User: How does a small protein grip a surface that mixes an aromatic side chain with many polar ones, which give up water only reluctantly? The target is a bacterial HTH arsR-type domain-containing protein, and the binder is a 93-residue minibinder.

Target sequence: MEHGQAVWLPGDETRRWELHAKFFDGLANPTRLKIIEFLLERGEMNVSQITEAVGMSQSQVSNQLACLKWCGYVTSRSEGKFVYYRVTDPRIREIIRLARAVVADNAEHVRSCTRMGQG

Starting binder: SPMTVEEALKAIMNGNPEPKELKELLKQLLKALKKDKSIPKEDLESLQEFIKDLKENIKQAAEAGDGDKQDEKEMLEVFDQILDVIGEQIKAQ

Here is the predicted structure of the unmutated complex.
Amino acid sequence: MEHGQAVWLPGDETRRWELHAKFFDGLANPTRLKIIEFLLERGEMNVSQITEAVGMSQSQVSNQLACLKWCGYVTSRSEGKFVYYRVTDPRIREIIRLARAVVADNAEHVRSCTRMGQG
Amino acid sequence: SPMTVEEALKAIMNGNPEPKELKELLKQLLKALKKDKSIPKEDLESLQEFIKDLKENIKQAAEAGDGDKQDEKEMLEVFDQILDVIGEQIKAQ
């Protein structure tokens, strides 16, 4: 019940939309999506492994890992001098799969929308 | 033009800033935090954890030889100032 279900707070419908928007906003970054997909594909990875897989500077990857952790998409553990990251909720895999399917079916609309307007 | 706390955080989170740009965004966040006394304690505690994690990850990247040592020192000082302001605001509540 509790771990597989969203928590809804009574009397806070406006807050529900805000939380859902923040959830998607946490995914709205190409680097964060790339990191999440590598973690889903390969399992737990340390910062150096993620950096090599993503092909960006370690400082940029570290920034995005902190963001992902703050948003609740990943969690970390320390083992010796290494910090390892993993995706916190396996349902993230299905959310990303479904999002990719929708985008594939609507690529021209999605591309045009983001090109024309940010607001 | 000055950024709000929310604007600074969005820029940090939604951009992929290089270290020099990140340092400037952290300075903007610091300025915004000093001006905004209305942030609830639980949000400040959440932000505190984010800033601590970000600082630690940046330190580990710097130890791996990624970046300029002077820029790293300056950025870490900004992190500490941010944490001091957050801590003061938490205590004020």
């Amino acid at each position: 019940m509790e771990h597989g279900q969203a928590v809804w707070l009574p009397g806070d419908e406006t807050r529900r939309w805000e939380l859902h928007a923040k959830f998607f906003d946490g995914l709205a970054n190409p680097t964060r999506l790339k990191i999440i997909e590598f973690l889903l594909e390969r399992g737990e990875m340390n910062v150096s492994q993620i950096t090599e897989a993503v092909g960006m500077s370690q400082s940029q990857v570290s920034n995005q890992l902190a963001c992902l952790k703050w948003c609740g998409y990943v969690t970390s553990r320390s083992e010796g001098k290494f910090v390892y990251y993993r995706v916190t909720d396996p349902r993230i895999r299905e959310i990303i799969r479904l999002a990719r399917a929708v985008v594939a079916d609507n690529a021209e609309h999605v591309r045009s929308c983001t090109r024309m307007g940010q607001g | 033009s000055p950024m709000t706390v929310e604007e600074a955080l969005k820029a940090i989170m939604n951009g992929n800033p290089e270290p020099k740009e990140l340092k400037e965004l952290l300075k903007q966040l610091l300025k915004a935090l000093k001006k905004d006394k209305s942030i609830p304690k639980e949000d400040l505690e959440s932000l505190q954890e984010f800033i601590k994690d970000l600082k630690e990850n940046i330190k580990q990247a710097a130890e791996a030889g990624d970046g300029d040592k002077q820029d790293e020192k300056e950025m870490l000082e900004v992190f500490d100032q941010i944490l001091d302001v957050i801590g003061e605001q938490i205590k004020a509540q």

Reply: It has to cover the nonpolar parts while offering the polar groups replacement hydrogen bonds. At the start, binder L9, M13, L47 and F50 lie against target W70, binder D53 forms a salt bridge with target K69, and a binder loop meets target T31 and Q60. All structures and outcomes here are computed, so the rankings reflect predicted interfaces and no measured affinity.

User: The first round pairs N16H with A64S. Binder N16, in the loop, hydrogen bonds to target T31 and, through a backbone bond, to target Q60. Binder A64 in helix 3 has no steady contact. What happens?

Reply: The pair ranks worse than the start. H16 keeps the bond to target T31 but loses target Q60, while S64 only grazes target Q58. The ring may fit the loop poorly, though neither mutation is isolated.

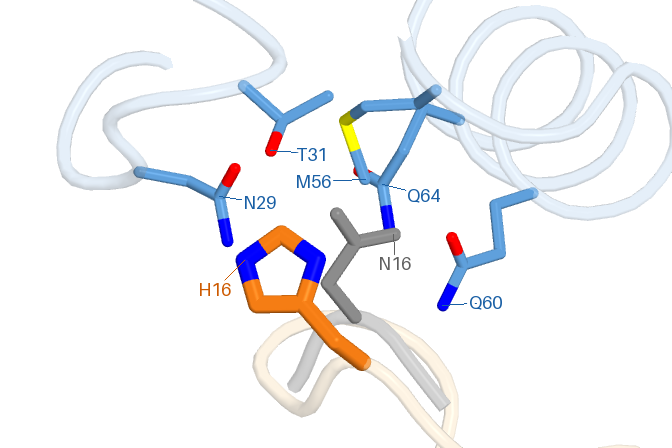
N16H near target T31, Q60 and Q64, with the old side chain gray, the new one orange and target residues blue. Dashes in these pictures mark polar contacts in a single prediction; the text follows the consensus of the predictions, so the two can differ.

User: And A64Q alone, at that same noncontacting position?

Reply: It is predicted to be tolerated, ranking about level with the start, which remains the running best. Q64 merely brushes target Q58, probably too little to matter.

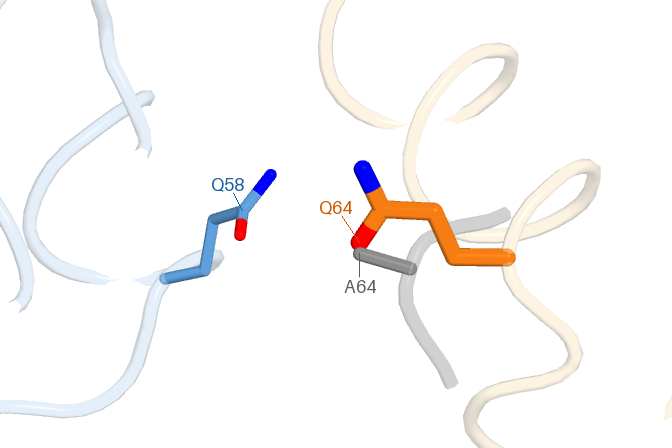
A64Q beside target Q58.

User: Next come E18F and N57K. Binder E18, in the loop, hydrogen bonds to target Q60, and binder N57 in helix 3 bonds to the backbone of target S62.

Reply: This ranks far worse, and the prediction cannot place the binder with confidence. Both hydrogen-bonding side chains give way to very different chemistry, but their effects cannot be separated.

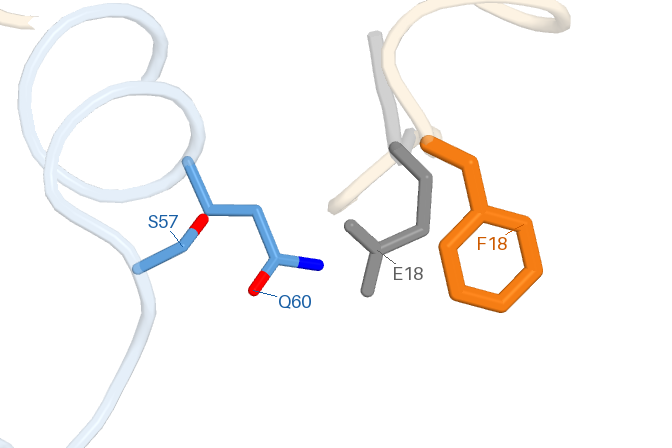
E18F laid onto the earlier design's pose, near target S57 and Q60.

User: What about L47M? Binder L47 in helix 3 rests against target W70.

Reply: The mutation is predicted to be damaging. M47 hardly reaches the tryptophan, suggesting that branched leucine fills this spot better than a flexible, unbranched chain.

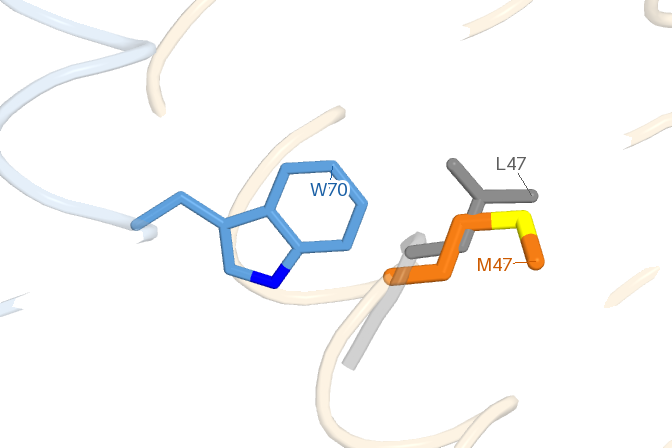
L47M beside target W70.

User: E72Q changes a binder residue in helix 4 that has no steady target contact. How does it fare?

Reply: It ranks better and becomes the running best. Q72 makes no steady contact either, although binder N57 gains a hydrogen bond to target N63. Removing the charge may act indirectly, but the local contacts offer no explanation.

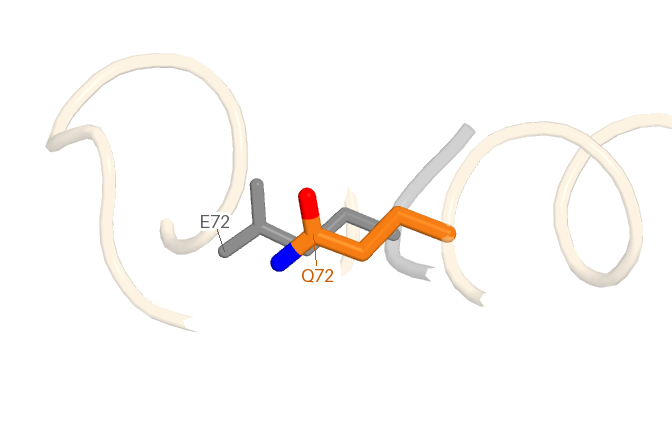
E72Q, with no target residue close enough to be drawn.

User: Now L47Q and N57S go onto that design. Binder L47 touches target W70, and binder N57 bonds to target N63 and the S62 backbone.

Reply: Together they rank far worse. Q47 still meets target W70 and S57 still bonds to target N63, but the bond to the S62 backbone disappears. The binder shifts, losing bonds from its M13 to target Q64 and its N14 to target R32. Serine's shorter reach or glutamine's polarity could be responsible.

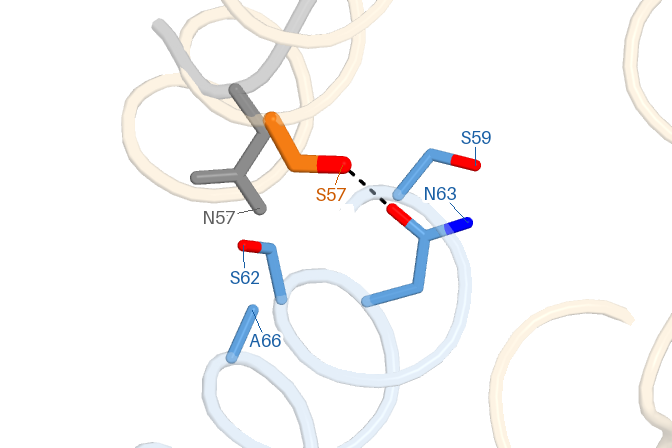
N57S among target S59, S62, N63 and A66.

User: What does M13F do? Binder M13 in helix 1 lies against target C67 and W70, with backbone hydrogen bonds to target R32 and Q64.

Reply: It ranks worse. F13 keeps the C67, W70 and R32 contacts and also reaches target G26 and C71, but loses the bond to target Q64. A rigid ring may touch more while fitting less comfortably than methionine.

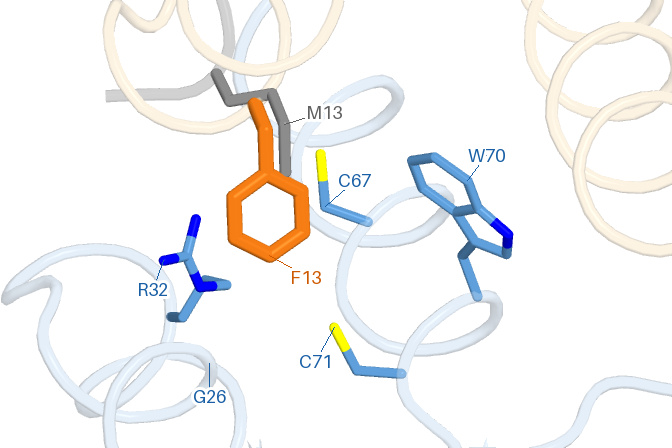
F13 from M13F among target G26, R32, C67, W70 and C71.

User: And N16F? In the running best, binder N16 hydrogen bonds to target T31 and Q64, with a backbone bond to target Q60.

Reply: This is predicted to be severely damaging, and no reliable binding arrangement emerges. Phenylalanine's side chain cannot make the amide's hydrogen bonds, and its bulk probably crowds this polar spot.

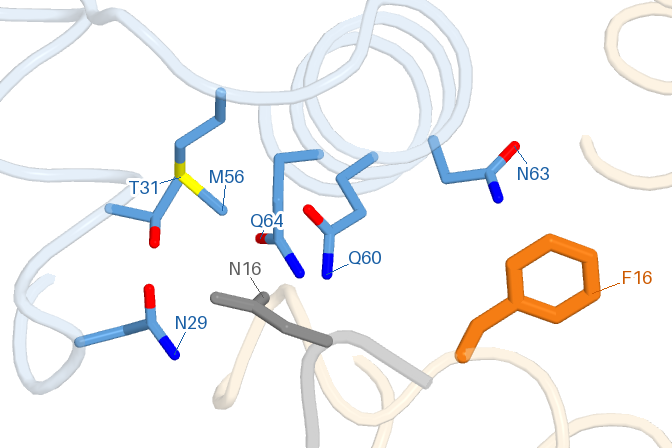
N16F laid onto the earlier design's pose, near target T31, Q60 and Q64.

User: N57F makes the same exchange where binder N57 bonds to target N63 and the S62 backbone. What follows?

Reply: The design ranks far worse. F57 contacts target S62, L65, A66 and Y85, and binder I12 gains a backbone bond to target N63, but both of the asparagine's bonds are gone. Added nonpolar contact apparently cannot replace them, which also fits the poor results of the pairs containing lysine or serine here.

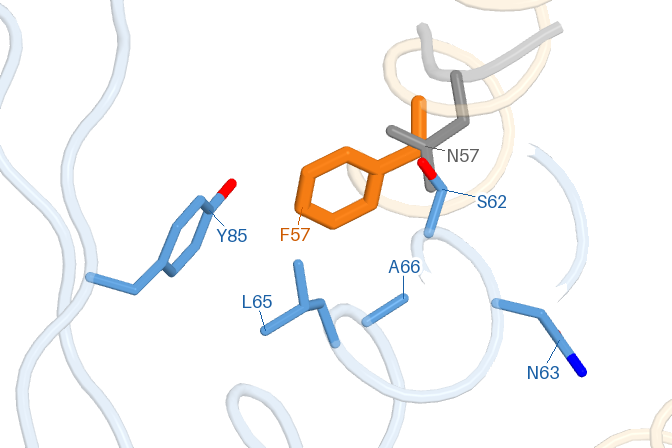
N57F among target S62, N63, L65, A66 and Y85.

User: The next round combines M13D and N14Y in helix 1. Binder M13 covers target C67 and W70 and makes backbone bonds to target R32 and Q64. Binder N14 hydrogen bonds to target R32.

Reply: The combination ranks worse. D13 forms a salt bridge with target R32 but loses the Q64 bond, and Y14 trades its hydrogen bond for packing against target D25, G26 and R32. Placing a charge against target C67 and W70 may cost more than the bridge returns, though tyrosine could also contribute.

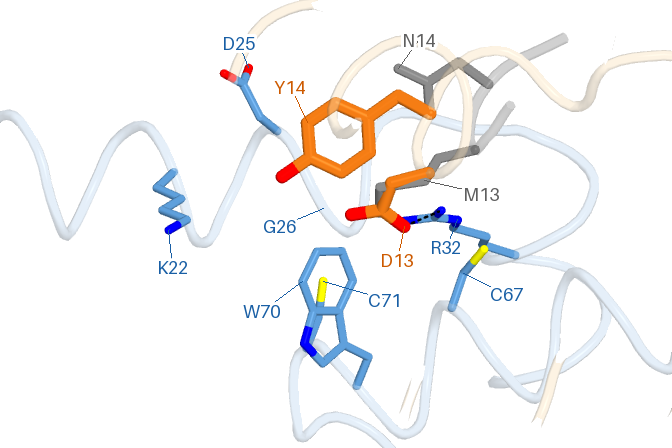
M13D and N14Y near target D25, G26, R32, C67 and W70.

User: How about P19G with Q60E? Binder P19 in the loop only skims target S59, and binder Q60 in helix 3 has no steady contact.

Reply: The pair is predicted to be advantageous and joins E72Q in the running best. Neither new residue makes a steady contact. However, binder N14 gains a backbone bond to target N29, and binder E18 now bonds to target S57 and lies against target Q60. Glycine may let the loop settle, but neither mutation can be credited alone.

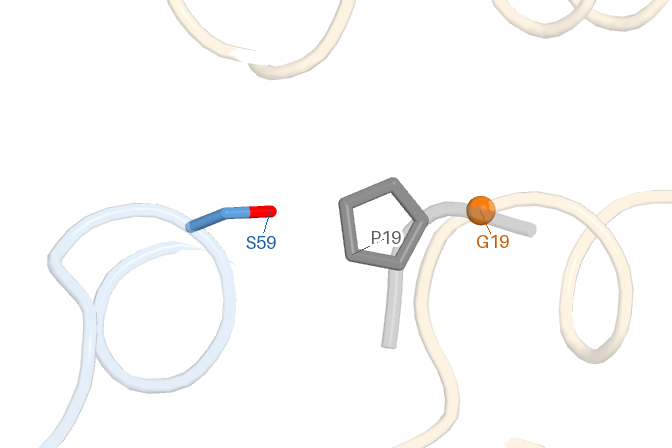
P19G near target S59.

User: Then E18D shortens binder E18, which now hydrogen bonds to target S57 and Q60. Does that matter?

Reply: It ranks worse. D18 has no steady target contact. The charge is unchanged, so the likely problem is reach.

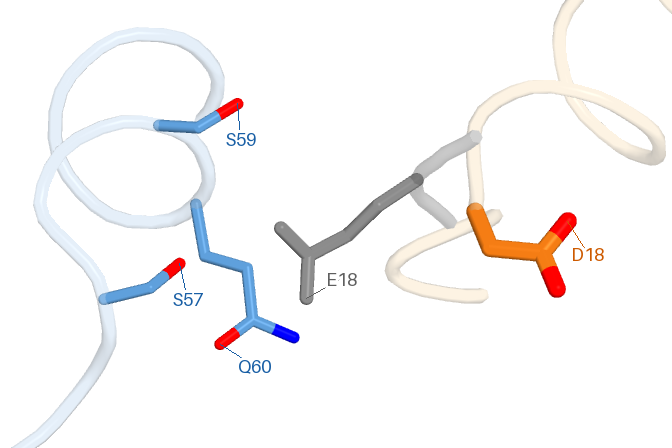
E18D near target S57, S59 and Q60.

User: And E18K, replacing the same glutamate between target S57 and Q60?

Reply: That is also predicted to be damaging. K18 only brushes target Q60 and makes neither bond. Lysine has length but cannot accept hydrogen bonds, so this position appears to need an acceptor at glutamate's distance.

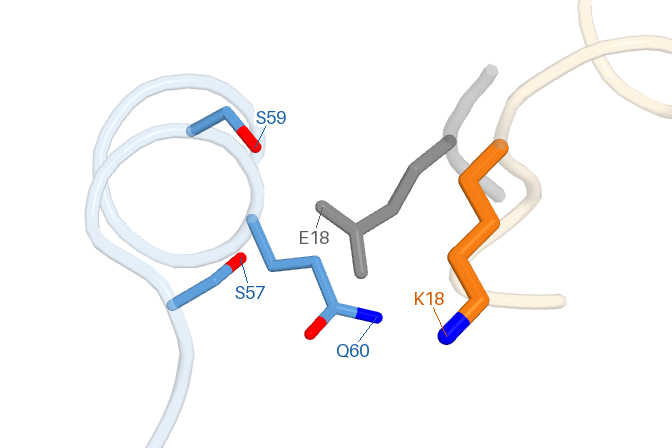
E18K near target S57, S59 and Q60.

User: Next are N16R and F50L. Binder N16 bonds to target T31, Q60 and Q64 and touches target M56. Binder F50 in helix 3 covers target A66, C67 and W70.

Reply: This variant ranks far worse. R16 retains target T31 and M56 but loses Q60 and Q64. L50 no longer reaches target C67, and binder L47 comes off target W70. Both the polar network and the nonpolar patch are disturbed, so either mutation may be responsible.

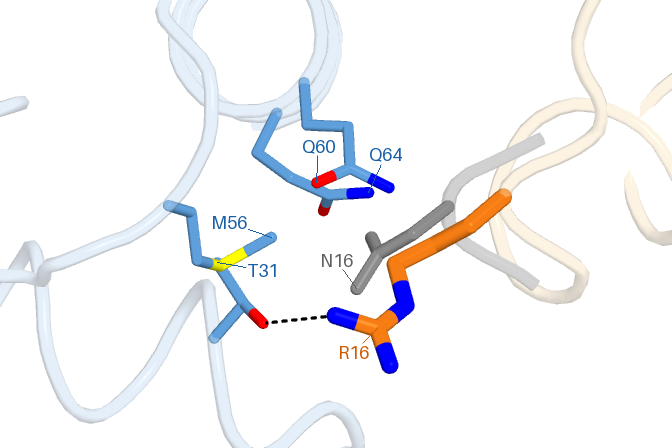
N16R among target T31, M56, Q60 and Q64.

User: What happens with I12M? Binder I12 in helix 1 makes only glancing contact with target Q64.

Reply: It ranks better and is carried forward. The binder shifts, forming backbone hydrogen bonds between its M12 and target N63, its G15 and target Q64, and its G19 and target S59. Binder M13 loses its bond to target Q64, and binder N14 loses those to target N29 and R32. Removing isoleucine's branch near the backbone may let the helix and loop seat differently.

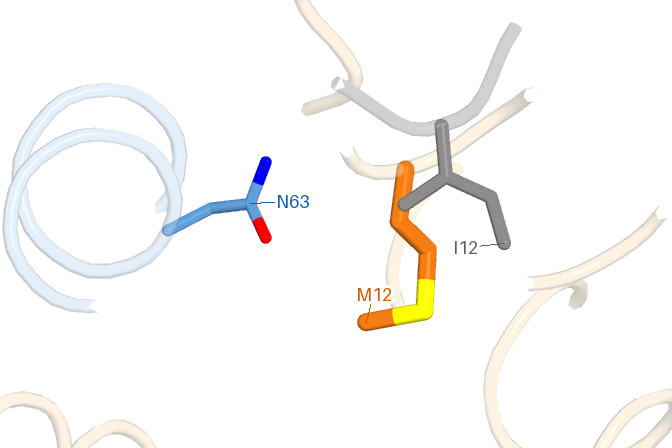
I12M beside target N63.

User: S46M replaces binder S46 in helix 3, which touches and hydrogen bonds to target W70. What is the result?

Reply: The ranking is about unchanged, so the running best stays. M46 touches target W70 without the bond, binder L9 loses that tryptophan, and binder E60 gains contact with target N46. The changes may offset one another.

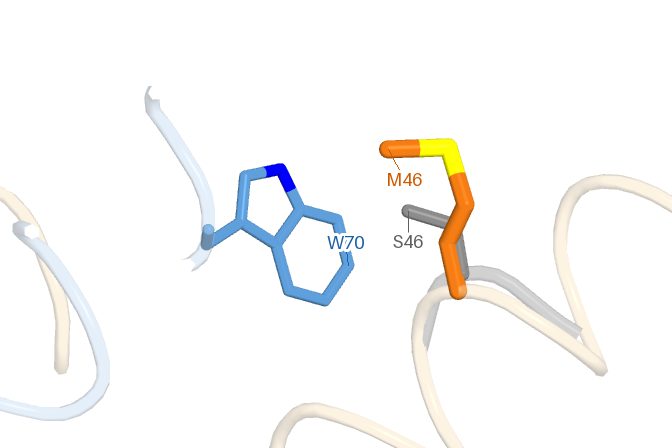
S46M beside target W70.

User: And P17H? Binder P17 in the loop lightly touches target S59, Q60 and N63.

Reply: It is predicted to be tolerated, with no gain, and is not kept. H17 grazes target S57, S59 and Q60. Some contacts vanish, including binder M13 on target W70 and the bond from binder N16 to target Q64, so the contacts do not explain the steady ranking.

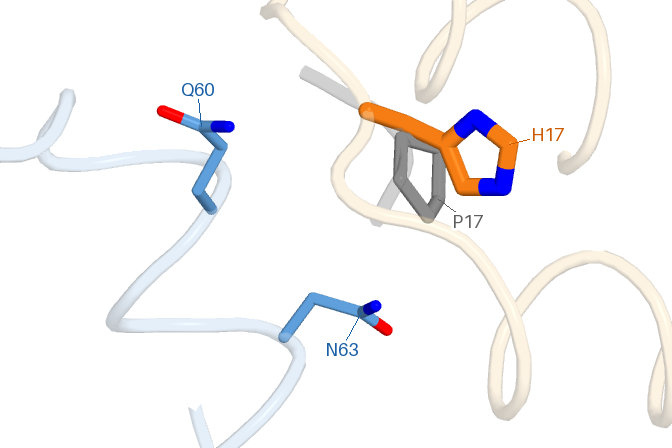
P17H near target Q60 and N63.

User: What about S46T, at the binder serine that bonds to target W70?

Reply: It ranks about the same, and serine stays. T46 touches target W70 without the hydrogen bond, and binder E60 again meets target N46. As with methionine, that bond appears dispensable.

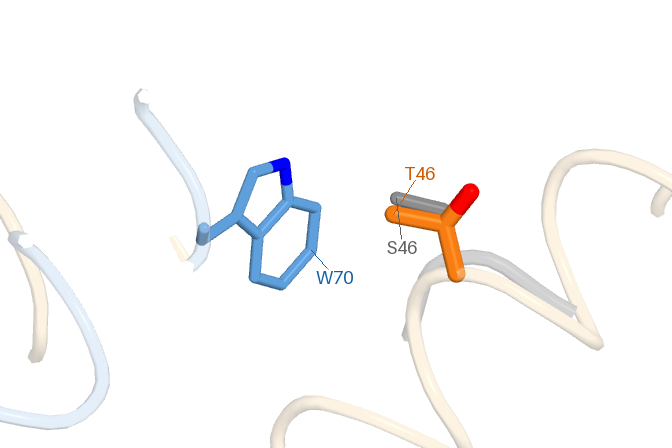
S46T beside target W70.

User: Now I58Y comes with Q72F. Binder I58 in helix 3 lies against target S59 and S62, and binder Q72 just brushes target Q58.

Reply: These rank worse and are dropped. Y58 keeps only target S59, and F72 has no steady contact. Binder S46 stops packing against target W70, and binder D66 leaves target Q58. The bulky rings may disturb how the binder sits, but neither is tested alone.

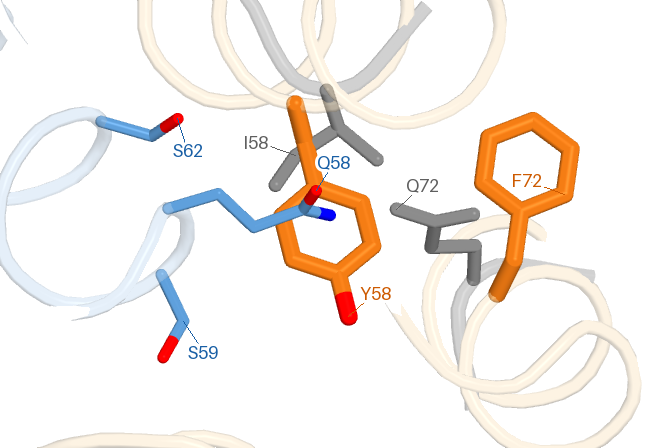
I58Y and Q72F near target Q58, S59 and S62.

User: Which design comes out best overall, and what does this target want?

Reply: The best carries I12M, P19G, Q60E and E72Q. It ranks far better than the start, with a confidently predicted interface.

Final binder: SPMTVEEALKAMMNGNPEGKELKELLKQLLKALKKDKSIPKEDLESLQEFIKDLKENIKEAAEAGDGDKQDQKEMLEVFDQILDVIGEQIKAQ

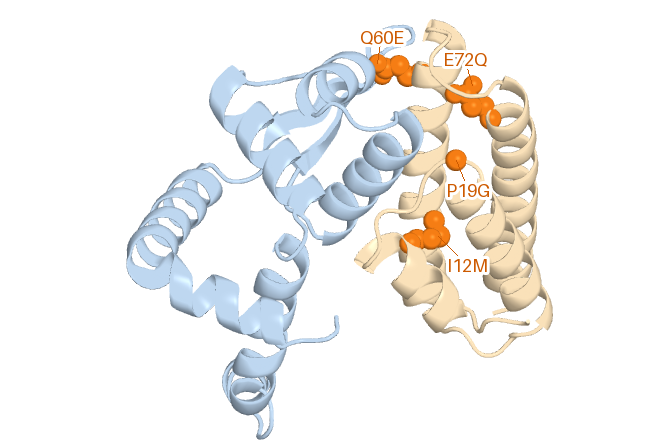
The final complex, with the target pale blue, the binder pale orange and side chains that differ from the start as orange spheres.

The predictions favor nonpolar cover for target C67 and W70, supplied by binder M13 and F50, with L9 also on the tryptophan. Methionine is preferred to phenylalanine at binder position 13, and leucine to methionine at 47.

Around that patch, they favor polar side chains of the right length: binder N16 for target T31 and Q64, binder E18 for target S57, and binder N57 for the target S62 backbone and Y85. Binder M12, G15 and G19 add backbone bonds. Binder E60 ends up bonding to target V47, S48 and V83, though its contribution is never isolated, and the salt bridge from binder D53 to target K69 remains untested.

Binder positions 17, 46 and 64 accept the substitutions tried. The predictions argue against aromatic rings at binder positions 16 and 57, against shortening or reversing the charge of binder E18, and against assuming that more contact means a better fit.